Student: The target is a BolA-like protein from Bacillariophyta: MSEVADQVKQVCETNFAPVEFVECIDESDGCGAKLRLTIASDVFDKVPLIQRHRKVQKILNEAGLGMDQIHAITIKAWTIEQYRKKQAA

The starting minibinder is: MKEELKKELRRIMEQPDYKERLMAFMRENFGEHANIMAQVLDAYDREELLEFSDGFIDEYFREYFGQ

Folding the sequences together gives this model.
Amino acid sequence: MSEVADQVKQVCETNFAPVEFVECIDESDGCGAKLRLTIASDVFDKVPLIQRHRKVQKILNEAGLGMDQIHAITIKAWTIEQYRKKQAA
Amino acid sequence: MKEELKKELRRIMEQPDYKERLMAFMRENFGEHANIMAQVLDAYDREELLEFSDGFIDEYFREYFGQ
Repeated sequence: MSEVADQVKQVCETNFAPVEFVECIDESDGCGAKLRLTIASDVFDKVPLIQRHRKVQKILNEAGLGMDQIHAITIKAWTIEQYRKKQAA
Repeated sequence: MKEELKKELRRIMEQPDYKERLMAFMRENFGEHANIMAQVLDAYDREELLEFSDGFIDEYFREYFGQ
């Protein structure tokens, strides 16, 4: 279990509210060095992919969860519509 | 140049080893910005990337070349 992954999830739930879905998975055996983050929120509506990535990274950096804590993070940022489409498939 | 990049990106994504080719393509064509672009592209599967591919290149040129 990764405390860093839980912190990332909570920060994203707060900053991208209302969220349909947030999940952060620690892929580094619990040390928090490698994470996979998925966020589904209307905040990303009409936001281009690079800017979605930057929004998420900026918020994590401001919360102290930047590159000095997390060696690698994979960020999937969905609109709620995109997320629901994938869930229905 | 922009249209050529879009065509090459689509060709890469049709190949079975497309993720490794994407990393090389980004490193060769986007210089110091390749890492952020590769991180963004690595998060999505092939079908999602095909949907975004043209917009992604357009966004890159707008962001880094003021177009």

All structures and outcomes here are computed predictions, not measurements. What do the binder mutations A43L and F56K do?

Tutor: The variant underperforms the start in silico. Ala43 grazes target Thr74, Ile75 and Lys76, and Phe56 grazes target Leu49. Leucine may crowd that strand, and lysine may suit a hydrophobic neighbor poorly, but the variant cannot be placed reliably.

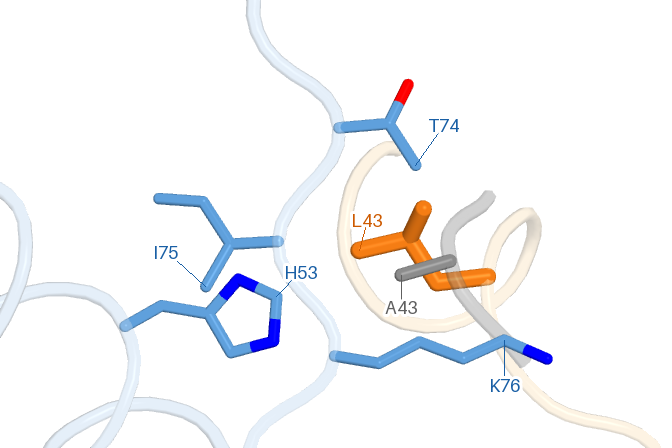
A43L near target Thr74, Ile75 and Lys76, with the old side chain gray, the new orange and target residues blue. Each close-up shows one of several predicted models, with close polar atoms joined by dashes; a bond that most other predictions lack is treated as absent in the text.

Student: What about R27F and V40A?

Tutor: The predicted effect is strongly positive, making this the current lead. Position 27 has no stable target contact. Val40 rests against target Leu49 and His53, whereas alanine only brushes His53. The smaller residue may let the binder settle differently: it shifts, losing some contacts, while its Gln39 gains hydrogen bonds to target Gln57 and, backbone to backbone, Ile75.

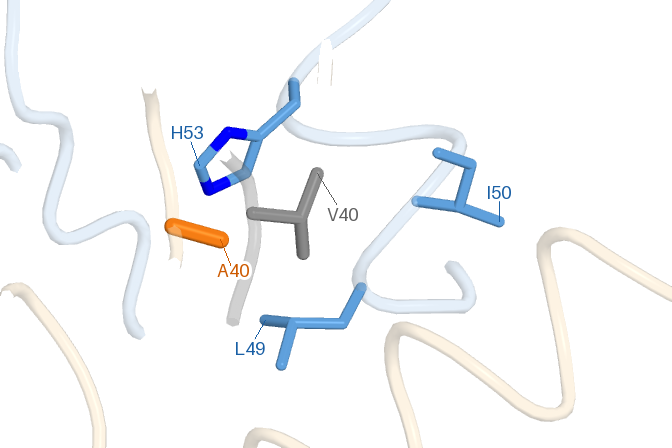
V40A beside target Leu49, Ile50 and His53.

Student: And adding Y18H, E32P, A43G and G55Q?

Tutor: This outperforms in silico and becomes the current lead. Gly55 hardly reaches the target, but glutamine packs against target Pro48, Leu49 and Ile50, hydrogen-bonding to the backbone of the latter two. Position 43 keeps only light contact, and 18 and 32 make no lasting ones. No mutation can be credited alone.

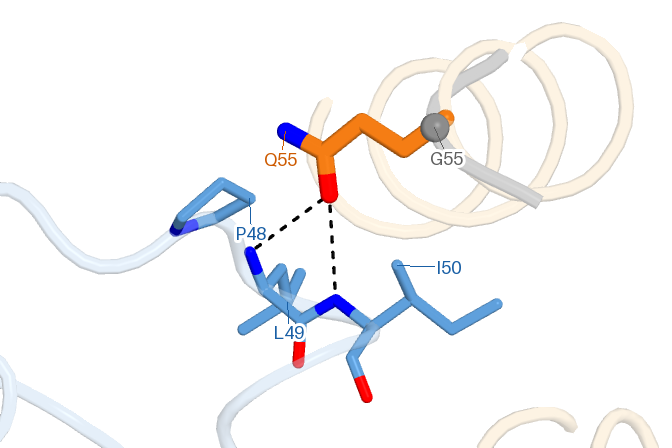
G55Q beside target Pro48, Leu49 and Ile50.

Student: How do D42Q, D45L, F52Y and E59R fare?

Tutor: They underperform badly in silico, with no dependable binding position. Binder Asp45 and Glu59 form salt bridges with target Lys86 and Arg54, respectively. Leucine cannot replace the first, and arginine could turn the second into repulsion.

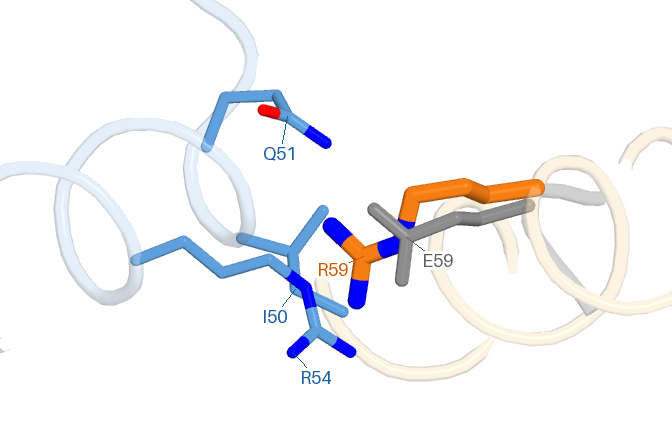
E59R overlaid on the earlier pose, near target Gln51 and Arg54.

Student: What about A40V, G43A, F52Y and Q55G?

Tutor: The predicted effect is strongly negative. Val40 and Ala43 pack against target His53 and Lys76, and Tyr52 keeps phenylalanine's partners. However, Gly55 loses glutamine's hydrogen bonds, binder Tyr44 loses target His53, and Gln39 stops packing against target Ile75. Added bulk may displace these neighbors.

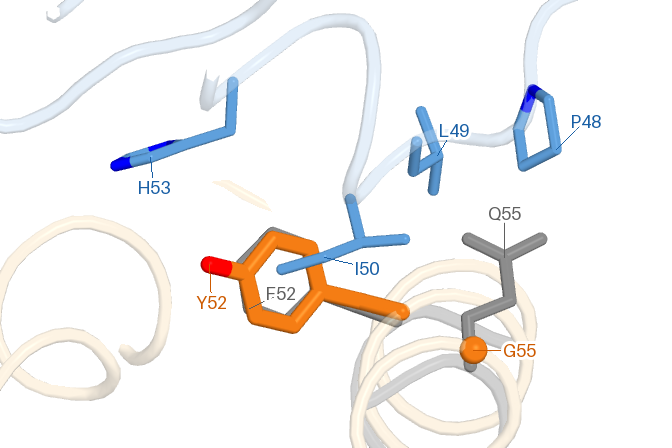
F52Y and Q55G with target Pro48, Leu49, Ile50 and His53.

Student: And A38V, Y44R, E51L and E59I?

Tutor: This variant greatly underperforms in silico, and its placement is uncertain. In the current lead, loop residue Tyr44 lies against target Leu49, His53, Lys76 and Trp78, hydrogen-bonding to His53 and the backbone of Ile75 and Ala77. Arginine probably cannot mimic that ring and hydroxyl, while Ile59 forfeits a salt bridge.

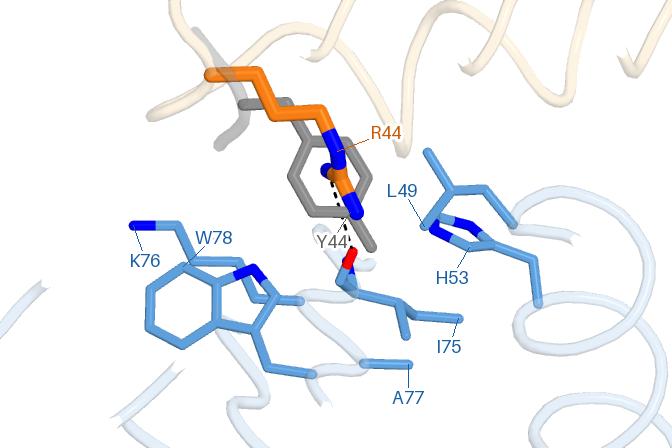
Y44R among target Leu49, His53, Lys76 and Trp78.

Student: What happens with D42N, F52Y and E59A?

Tutor: The predicted effect is large and negative, leaving no trustworthy complex. Phe52 packs against target Leu49, Ile50 and His53, where an added hydroxyl may be unwelcome. Alanine also cannot keep Glu59's bonds to target Gln51 and Arg54.

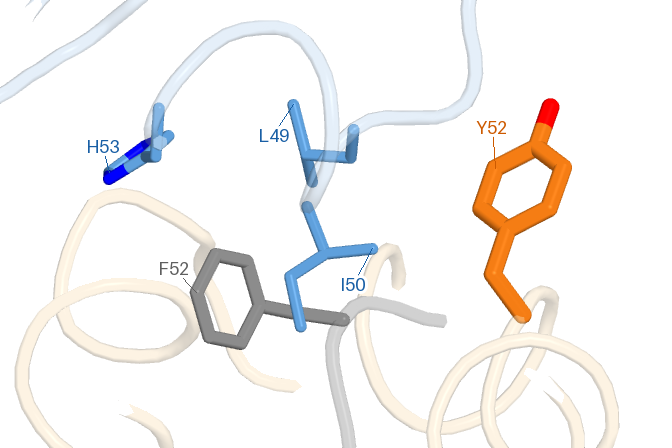
F52Y overlaid on the earlier pose, with target Leu49, Ile50 and His53.

Student: How about A38I, Q39L, A40V and D42T?

Tutor: They underperform heavily in silico, and the new contacts are unresolved. Gln39 hydrogen-bonds to target His53 and Gln57, which leucine's side chain cannot do. Valine also restores bulk near target His53, possibly adding to the loss.

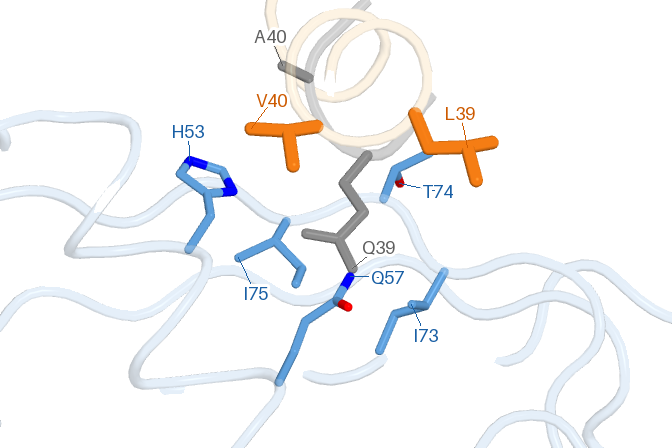
Q39L and A40V near target His53, Gln57 and Ile75.

Student: What do Q55F and E59Q give?

Tutor: A negative predicted effect. Phe55 still packs against target Pro48 and Ile50 but loses the backbone hydrogen bonds. Gln59 hydrogen-bonds to target Arg54, giving up the salt bridge and the bond to Gln51. Either change could be responsible.

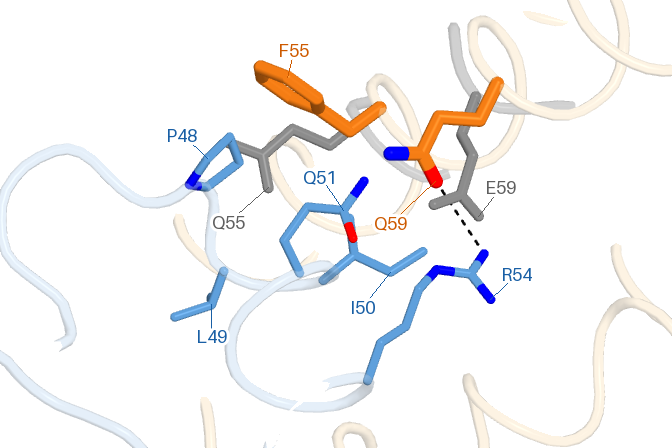
Q55F and E59Q with target Pro48, Ile50, Gln51 and Arg54.

Student: And I36L, E48Y and E59Y?

Tutor: The variant underperforms sharply in silico, without a clear docking position. Glu48 hydrogen-bonds to target Trp78 and pairs with target Lys86, so the tyrosines remove acids facing two basic sites. Leucine might also disturb Ile36's fit against target Ile50, His53 and Arg54.

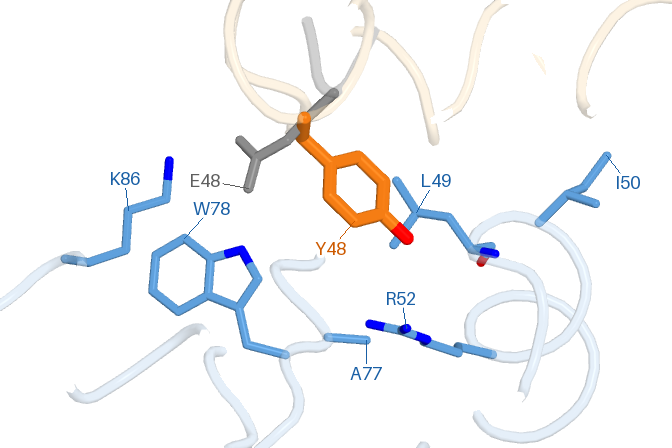
E48Y overlaid on the earlier pose, near target Trp78 and Lys86.

Student: What about D42G and G43R?

Tutor: The predicted effect is strongly negative. Both original residues only skim target Arg36 and Thr74, and the variant has no reliable arrangement, so contacts explain little. Arginine may crowd or repel target Arg36 and Lys76, and glycine may loosen the binder's third helix.

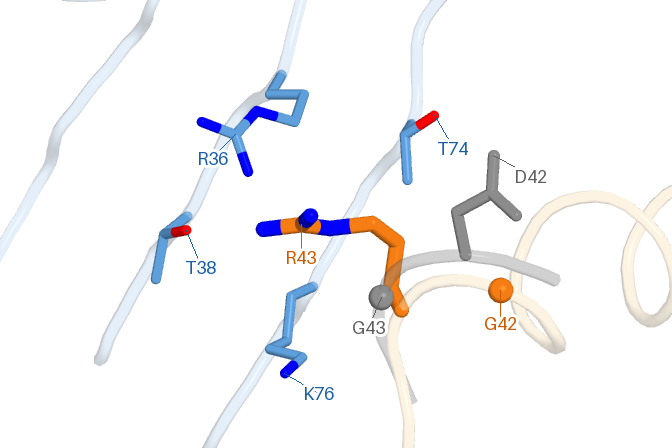
G43R and D42G near target Arg36, Thr74 and Lys76.

Student: How do Q39H, Y44K and Q55E do?

Tutor: They underperform by a wide margin in silico. All three replace residues that both pack and hydrogen-bond, and Lys44 would bring positive charge near target Lys76. Without a credible complex, the cause stays open.

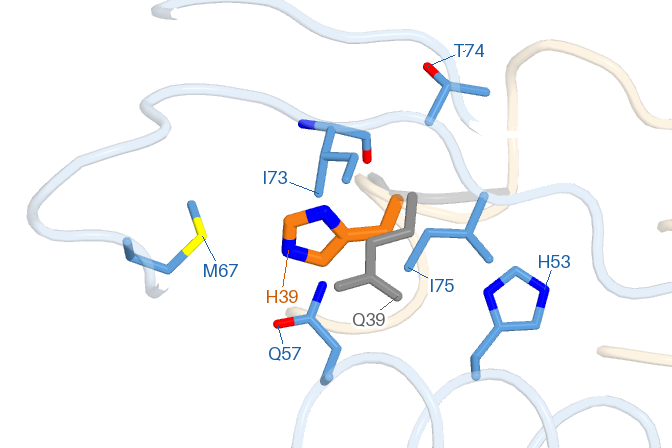
Q39H near target His53, Gln57 and Ile75.

Student: And Q39S, D42K, F52M and Q55R?

Tutor: The predicted effect is very negative. The binder shifts, and Ser39 keeps the bond to target His53 but loses Gln57 and Ile75, perhaps for lack of reach. Met52 and Arg55 leave the target's Leu49 and Ile50 patch, while Lys42 makes only glancing contact.

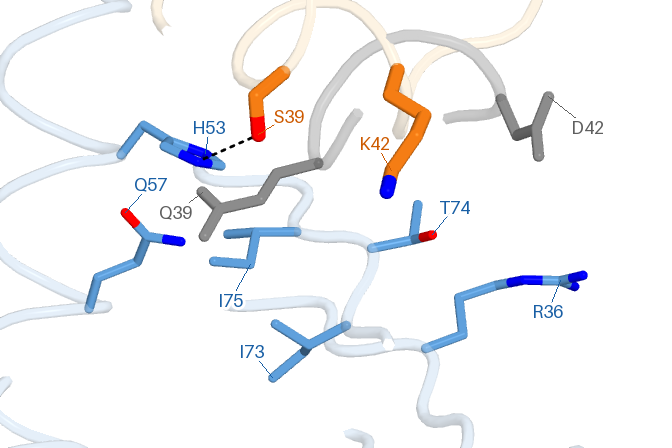
Q39S and D42K with target Arg36, His53, Gln57 and Thr74.

Student: What follows from D42T and F56S?

Tutor: This variant underperforms severely in silico and has no well-defined placement. Serine removes the ring that covers target Ile50. Threonine removes an acid near target Arg36, and its branched side chain may suit the helix poorly.

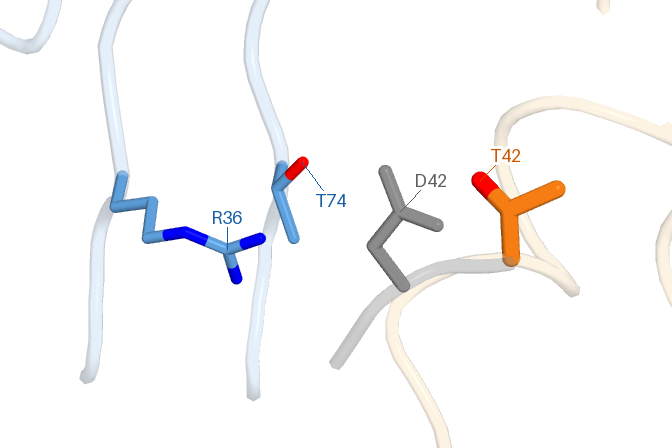
D42T overlaid on the earlier pose, beside target Arg36 and Thr74.

Student: What about K7A, A38K and L41V?

Tutor: The variant outperforms in silico and becomes the current lead. Positions 7 and 41 have no persistent target contact before or after. Lys38 brushes target Ile73, as alanine does, and also Thr74. These contacts do not explain the gain.

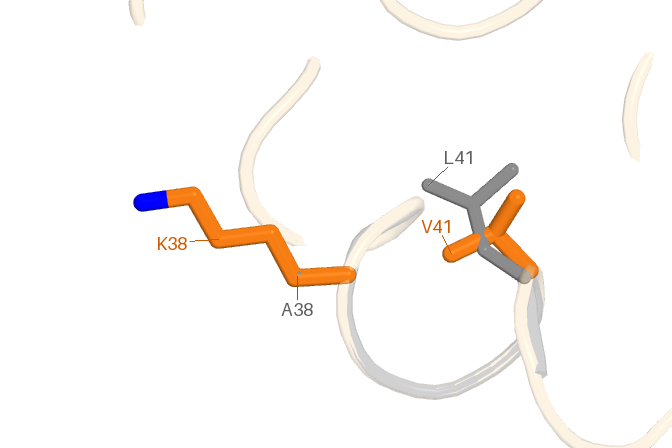
A38K and L41V, with no target residue close enough to draw.

Student: And G43A, Q55G and E63K?

Tutor: The predicted effect is about neutral, so the current lead stays. Position 43 still touches lightly, and 63 has no stable contact. Gly55 loses glutamine's packing and its bonds to the target's Leu49 and Ile50 backbone, suggesting these are dispensable here. That points toward A40V or F52Y in the earlier variant sharing G43A and Q55G, although the background differs.

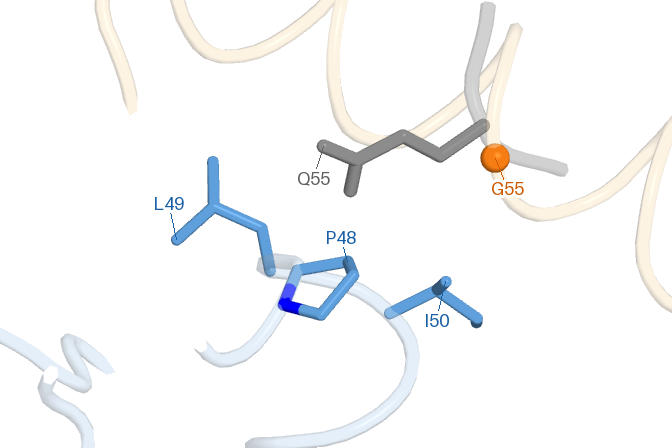
Q55G beside target Pro48, Leu49 and Ile50.

Student: Which design is best overall?

Tutor: The current lead, which far outperforms the start in silico. It carries K7A, Y18H, R27F, E32P, A38K, V40A, L41V, G43A's counterpart A43G, and G55Q: MKEELKAELRRIMEQPDHKERLMAFMFENFGPHANIMKQAVDGYDREELLEFSDQFIDEYFREYFGQ

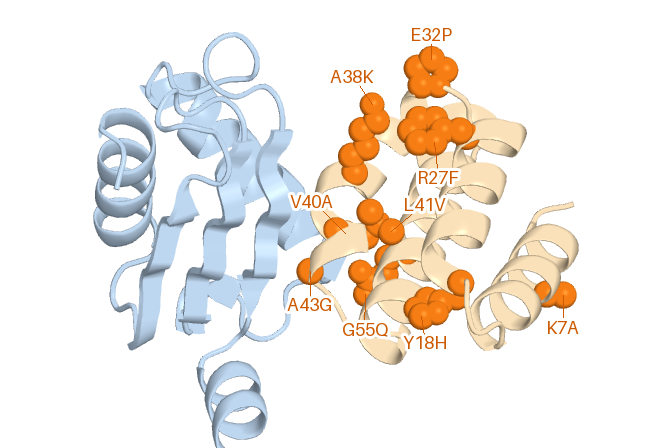
The final complex, with the target pale blue, the binder pale orange and side chains differing from the start as orange spheres.

Student: What does this target want from a binder?

Tutor: The predictions favor Gln39 and Tyr44, which hydrogen-bond to target His53 and the strand backbone around Ile75, with a small residue at binder position 40. They favor Phe52 and Phe56 over the target's hydrophobic Leu49 and Ile50 patch, where binder Gln55 fits but appears optional. Acids suit the basic sites: Asp45 and Glu48 for target Lys86, and Glu59 for target Arg54.

They disfavor variants that remove those acids or Asp42, put bulky residues at 43 or basic ones at 44, or place tyrosine at 52. Because mutations always come in groups, each preference remains an inference.